# Design review: a binder for a Gfo/Idh/MocA-like oxidoreductase C-terminal domain

The target is a Gfo/Idh/MocA-like oxidoreductase C-terminal domain-containing protein from Lachnospiraceae.

Target sequence: MWILEDVLYIPMKNTNTIKYDFIASSYTHYFNQKQKKRAAGKYPHKVIDMLKEENLNKIKKMTRLENNWNGTGGSAFSDTAIHFFESIIGALVKQPQIAPTGRNSLLMQYEKEDKSLLAFEVGERKTEKVYIPGGDFSLAQVQIFTENVSQRINESVECFYESGEN

Starting binder sequence: SEIAKYLVKLIEQGNLEKLAKAVKLYFKIKSKDPSKNTFTDTLYAKDSNGKDVKLDLTLKYNPKTGKYRITVIVTKQ

This is the structural model for those sequences.
């Protein structure tokens, strides 16, 4: 959920120029994830997922990033966030493309051939989901959630690839 | 350009909440480096009267407050 807190006044100094200046915040809940034992259940045949191991290795390397690693004020990642990212990636049925952000968060993306996009920015306290059907920016849907993150990502991904609902 | 048209439409409608959301979303999906905490770009479109409009966009994340600052500078030519 986005909250628009402030809109700065439009300067009257330029006759052909108008400035809009916004301050916005996302509503934030403290996130406390309790693991359910069945969510991490064993399969009859263990399959080594090379994509999952690649993503876990990327997250491990993120522990080495120092303050200002992105050149624009990105902080070092908290231990809590790193453990959370590892837990999420370990629980995903289908692996996304991932990238670190300077916001103590992990970006996850899934894309279809028709240019539809399903993306998540996973932070310590909230996850922001973006769905863009058919590459049409005006139809974008944004949701914020704080609980059952890996379950909600898995459900969203299942729907996304089944021509679905999200 | 289609994104620029959409942003101009939102400005003309006075839909400032959607404008702010759209600019943030624009940078999250169109930026070459979404890991950055500061994003800038310039877009061009025509308004409803066919006049040229320049949009200077800035998105800044403040890690100390967790807030975003969105700036849209509209120049009619």

None of the binders described here was made or tested; the structures and the effects on binding are all computed.

## Trial 1: A20K and Y61E

Two substitutions were made together on the starting design. A20, in the binder's helix 2, packed on the target's F22. Y61, in strand 2, lay against the target's R103. The first became lysine and the second glutamate.

The pair ranked lower than the starting design, which remained the running best. The model settled on no reliable placement for the variant, so its new contacts cannot be read. Lysine would put a charge where a small nonpolar residue had met an aromatic ring, which may have hurt, but the two changes cannot be separated.

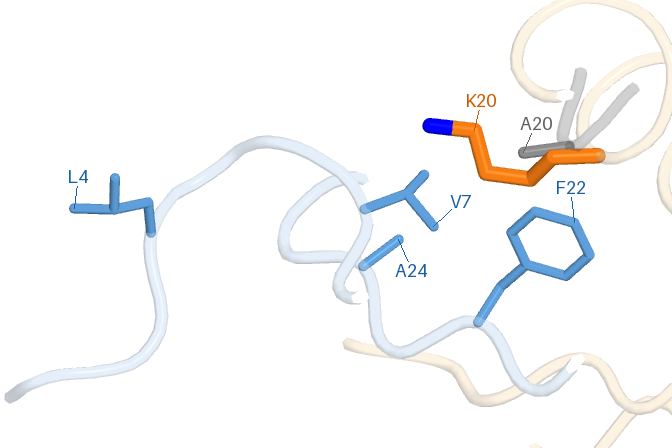
Close-up of A20K, with the old side chain in gray, the new one in orange and target residues L4, V7, F22 and A24 in blue. Throughout, dashed lines are the polar contacts of just the one model drawn; the text counts only contacts that most of the models share.

## Trial 2: K24Y and S35D

K24, in helix 2, packed on the target's W2 and formed a salt bridge with its E128. S35, in the loop before strand 1, packed on W69 and used its backbone to hydrogen-bond with N70 and G102. Tyrosine replaced the lysine and aspartate the serine.

Computed binding went down by a large margin, and the starting design stayed in place. Again the variant had no trustworthy pose. Tyrosine carries no positive charge to pair with E128, a plausible part of the loss, though S35D may have contributed as much or more.

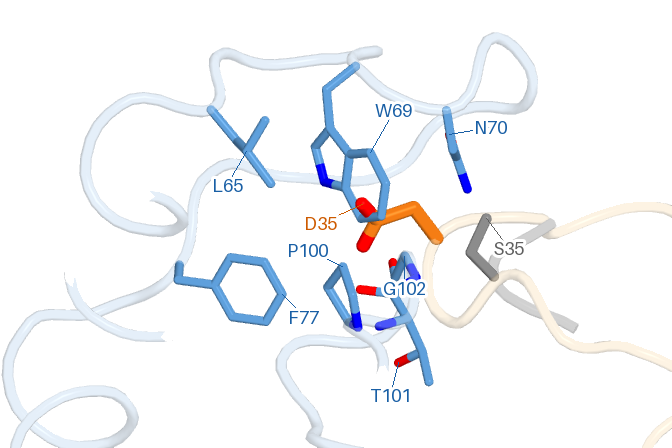
Close-up of S35D, laid onto the earlier design's pose, with target residues L65, W69, N70, F77, P100, T101 and G102.

## Trial 3: A20L

This trial returned to A20, the small helix 2 residue resting on the target's F22, and replaced it with leucine alone.

The modelled interface deteriorated, and the substitution was dropped. Yet L20 touched more of the target than alanine had, reaching W2 and A24 as well as F22, while the binder's Y68 gained a contact with S26. The contacts therefore do not explain the result; one possibility is that the bulkier side chain fits poorly here.

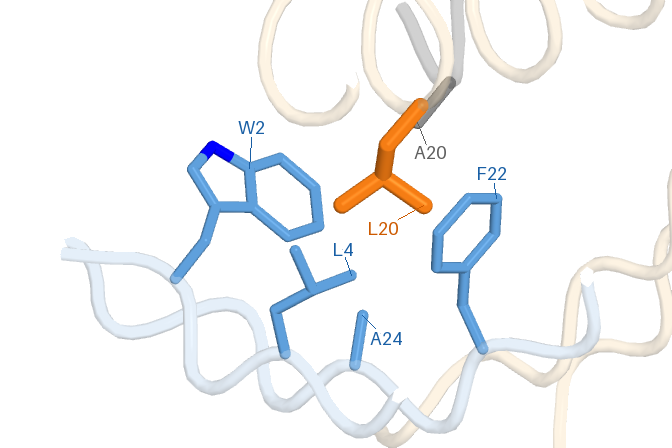
Close-up of A20L, with target residues W2, L4, F22 and A24.

## Trial 4: T38I

T38 opens the binder's strand 1, where it packed on the target's T72. Isoleucine took its place.

This version ranked higher than the starting design and became the running best, so I38 was carried forward. The residue still packed on T72, and no other contact changed. Isoleucine offers a larger nonpolar surface than threonine, which may account for the predicted gain.

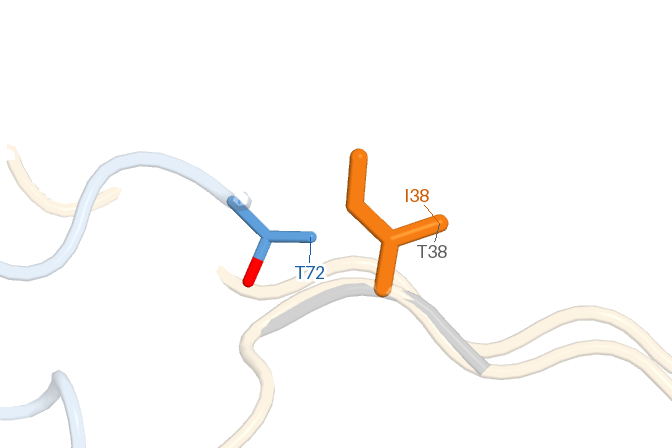
Close-up of T38I, with target residue T72.

## Trial 5: I11M and K36Q

On the running best, now carrying I38, two more positions changed. I11, in helix 1, packed on the target's Y20. K36, in the loop, hydrogen-bonded through its side chain to the backbone of N70 and through its own backbone to R103. They became methionine and glutamine.

The ranking was essentially unchanged, and neither substitution was kept. M11 made only slight contact with Y20. Q36 held both of the lysine's hydrogen bonds, packed on N70 and added a hydrogen bond to T72. A small loss at one site may have offset a small gain at the other, but the pair does not show this.

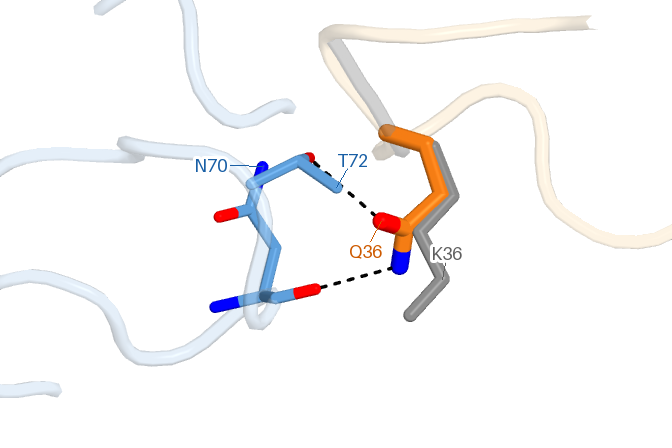
Close-up of K36Q, with target residues N70 and T72.

## Trial 6: K18E and S35D

K18, in helix 2, had no lasting contact with the target. S35 was still packed on W69, with its backbone bonded to N70 and G102. Glutamate went in at 18 and aspartate at 35.

The variant ranked far lower, leaving the running best as it was. E18 also made no steady contact, and D35 kept every listed contact of the serine. Nearby, P34 lost its backbone hydrogen bond to R103, while N37 gained a hydrogen bond to that residue and A20 a contact with L4. Aspartate's negative charge may be costly in this packed loop, but K18E cannot be ruled out as a cause.

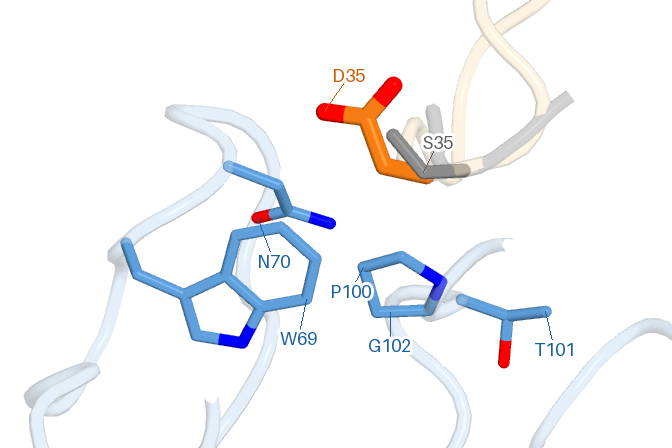
Close-up of S35D, with target residues W69, N70, P100, T101 and G102.

## Trial 7: A20I and N37Q

A20 was paired this time with N37, a loop residue that packed on the target's T72 and G102. N37 also hydrogen-bonded through its backbone to T72 and through its side chain to the backbone of G102. The new residues were isoleucine and glutamine.

Computed binding fell sharply, and the running best stood. No dependable pose emerged. Glutamine has the same amide as asparagine on a longer side chain, so it may not fit the same hydrogen bond, but the bulkier residue at 20 could equally be responsible.

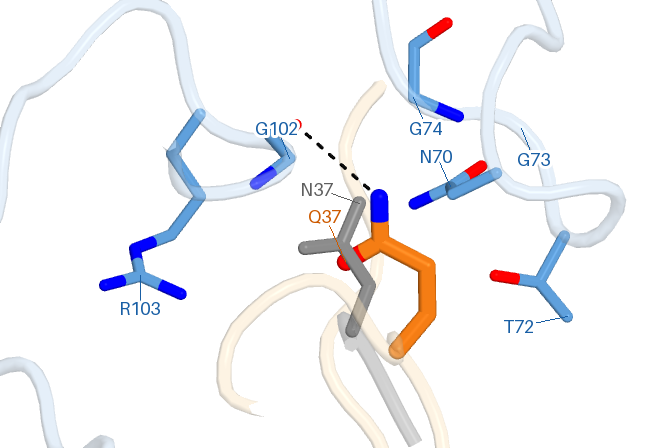
Close-up of N37Q, with target residues N70, T72, G73, G74, G102 and R103.

## Trial 8: Y61D

Y61, in strand 2, packed on the target's R103. Here it alone changed, to aspartate.

The modelled interface deteriorated badly, and tyrosine was retained. The variant's placement was too uncertain to read. An acid could in principle attract R103, so the likelier reading is that losing the large aromatic ring cost more than the opposite charge returned.

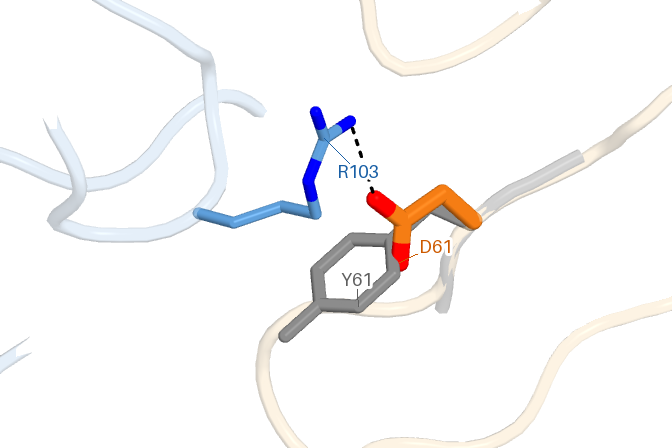
Close-up of Y61D, with target residue R103.

## Trial 9: Y26L

Y26, in helix 2, packed on the target's F137. Leucine, also nonpolar but without a ring, replaced it.

The substitution ranked far lower than the running best and was not adopted. With no confident placement, its new contacts are unknown. The loss of an aromatic partner for F137 is a reasonable suspect.

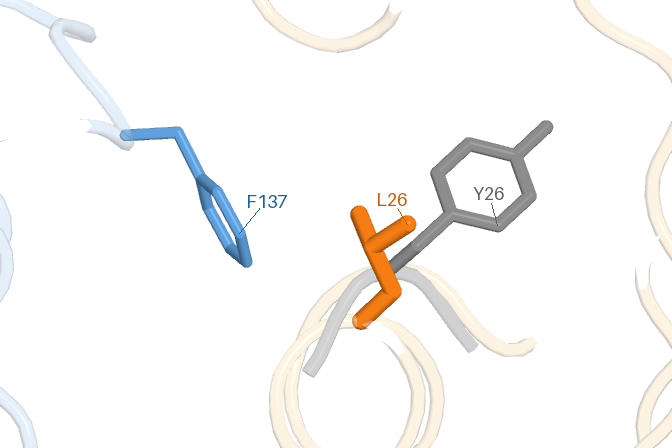
Close-up of Y26L, with target residue F137.

## Trial 10: K76L

K76 sits near the end of strand 3, where it made backbone hydrogen bonds to the target's N16. Leucine was tried there.

The prediction barely moved, and lysine was kept. L76 retained the backbone-to-backbone hydrogen bond with N16 but lost the second one. Since lysine's side chain had no listed contact, its identity probably matters little here.

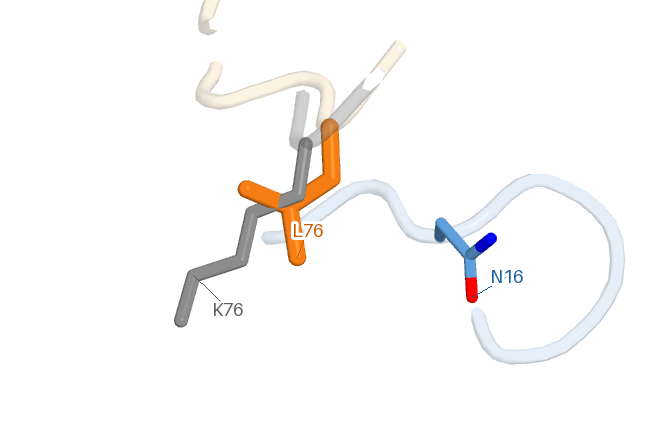
Close-up of K76L, with target residue N16.

## Trial 11: A20V

Valine, larger than alanine but smaller than leucine, was placed at position 20, where alanine packed on the target's F22.

It ranked lower, and alanine remained. V20 touched L4 as well as F22, but elsewhere R69 lost its packing on I23 and I70 its packing on W2. Even modest extra bulk at 20 may disturb the neighboring fit.

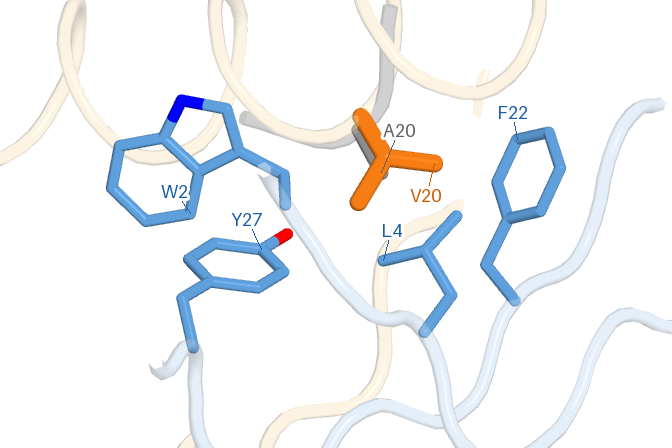
Close-up of A20V, with target residues W2, L4, F22 and Y27.

## Trial 12: E17L

E17, in helix 2, packed on the target's L4. Leucine replaced it.

Computed binding went down, so glutamate stayed. This happened although L17 packed on W2 and I3 in addition to L4, and N37 gained a hydrogen bond to R103. The binder's I70 did lose its contact with W2, but the contacts as a whole give no clear reason for the decline.

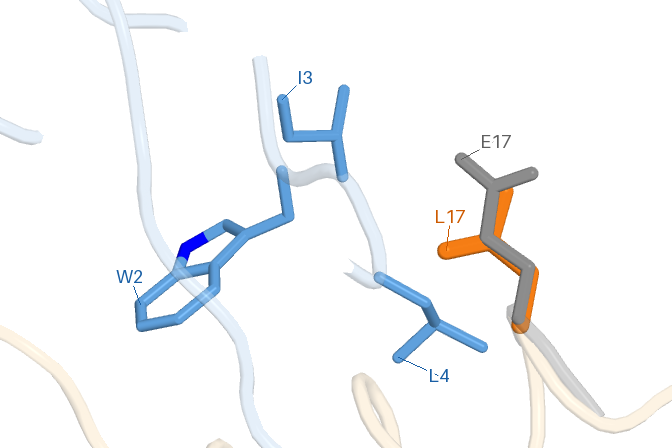
Close-up of E17L, with target residues W2, I3 and L4.

## Trial 13: K24R and I29V

K24 packed on the target's W2 and formed a salt bridge with E128. I29, further along helix 2, packed on L117, I132 and F137. Arginine and valine replaced them.

The pair ranked far higher, and both substitutions were carried into the new running best. R24 preserved the contacts of K24. V29 kept L117 and F137, lost I132, and gained a backbone hydrogen bond to Q109. L25 now reached V142 and K30 reached F137, while loop residues 34, 36 and 37 each lost a hydrogen bond, and K28 came close to the like-charged R103. Arginine can spread its charge over a broader group than lysine, which may suit W2 and E128, but the share owed to each substitution is unknown.

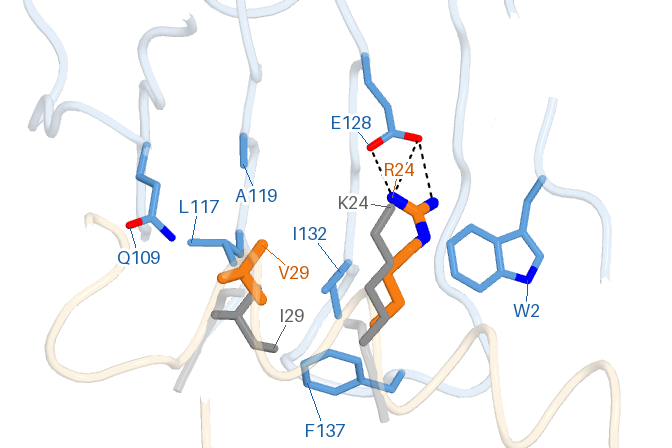
Close-up of K24R and I29V, with target residues W2, Q109, L117, A119, E128, I132 and F137.

## Trial 14: R24Y and S35D

On the new running best, R24 packed on the target's W2 and was salt-bridged to E128. S35 kept its contacts with W69, N70 and G102. Tyrosine and aspartate were introduced together.

The result was a far lower ranking, and neither was kept. Y24 packed on W2 and E128 and hydrogen-bonded to E128; D35 again matched the serine's contacts. V29 lost its backbone hydrogen bond to Q109, and N37 lost its side-chain bond to the backbone of T72. A neutral tyrosine cannot replace the salt bridge, a likely cost, although the acid at 35 may share the blame.

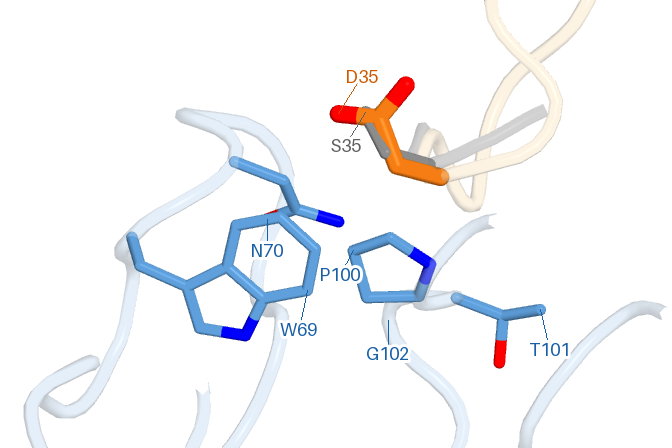
Close-up of S35D, with target residues W69, N70, P100, T101 and G102.

## Trial 15: K28L

K28, in helix 2, formed salt bridges with the target's E121 and E128 but also lay near the positive charge of R103. Leucine replaced it.

The modelled interface improved, and L28 joined the running best. Both salt bridges were gone; in their place, L28 packed on L107. Relief from the like charge of R103, together with the new nonpolar contact, may outweigh what was given up.

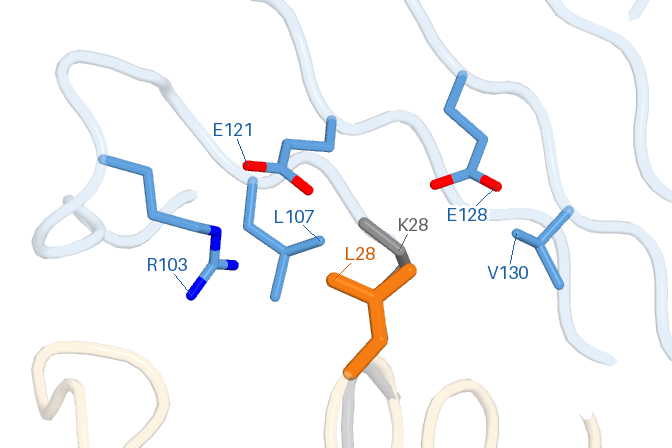
Close-up of K28L, with target residues R103, L107, E121, E128 and V130.

## Trial 16: R24N

R24, packed on the target's W2 and salt-bridged to E128, was changed by itself to asparagine.

Computed binding dropped steeply, and arginine stayed. N24 still packed on W2 but had no salt bridge with E128. Losing that charge pairing, along with side-chain length, is the likely reason.

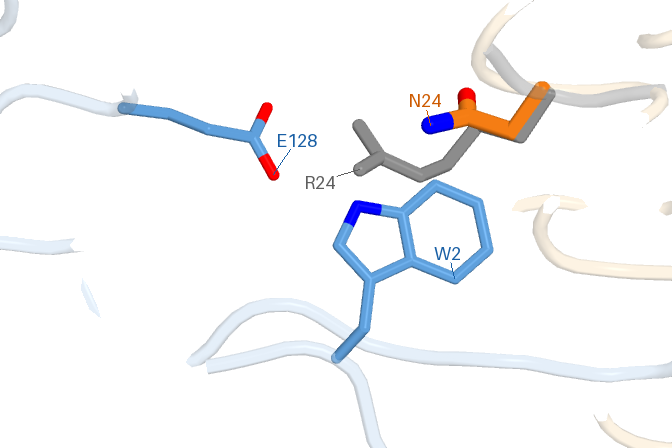
Close-up of R24N, with target residues W2 and E128.

## Trial 17: Y61Q

Y61, still packed on the target's R103, was replaced by glutamine, which is polar but uncharged.

It ranked far lower than the running best, and tyrosine was kept. Q61 both packed on R103 and hydrogen-bonded to it. Elsewhere, Y26 lost F137, L28 exchanged L107 for V130, and V29 lost its backbone hydrogen bond to Q109. The new hydrogen bond apparently did not make up for the missing aromatic ring.

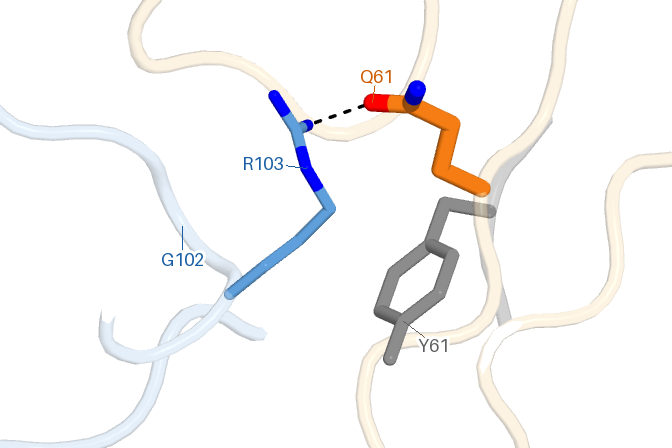
Close-up of Y61Q, with target residues G102 and R103.

## The best design

The overall best is the design from trial 15, which carries K24R, K28L, I29V and T38I. It ranked far higher than the starting design.

Final binder sequence: SEIAKYLVKLIEQGNLEKLAKAVRLYFLVKSKDPSKNIFTDTLYAKDSNGKDVKLDLTLKYNPKTGKYRITVIVTKQ

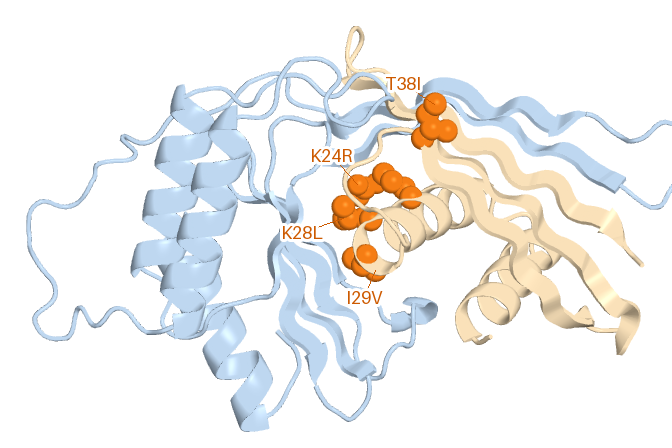
The whole final complex, with the target in pale blue, the binder in pale orange and the side chains that differ from the start as orange spheres.

## What this target wants from a binder

The predictions favor a mostly nonpolar helix 2 with one well-placed positive charge. L16, L19 and A20 cover the target's F22, while L25, Y26 and V29 gather around F137. Position 20 should stay small: leucine and valine each ranked lower alone, and lysine and isoleucine did so in pairs. Y26 should stay aromatic, as far as its one replacement, leucine, can show.

Position 24 calls for a long, positively charged side chain that can meet both W2 and E128. Asparagine failed there alone and tyrosine in two pairs; arginine's advantage over lysine is unproven because it arrived with I29V. At 28, near R103 and L107, nonpolar leucine was favored over lysine. More nonpolar contact is not always better, however, as E17L showed.

Y61 is best left as tyrosine against R103. Aspartate and glutamine each ranked far lower alone, and glutamate was in a losing pair, so neither opposite charge nor hydrogen bonding appears to be enough.

In the loop, S35 and N37 are best kept. Aspartate at 35 was in three pairs that ranked far lower, and glutamine at 37 in one, so suspicion is fair but proof is lacking. Next to them, isoleucine at 38 was favored against T72.

Strand 3 pairs through its backbone with the target strand running from I18 to A24, flanked by salt bridges from K67 to E5 and from R69 to D21. Those residues went untested and are sensible to preserve, while the side chain at 76 seems free to vary.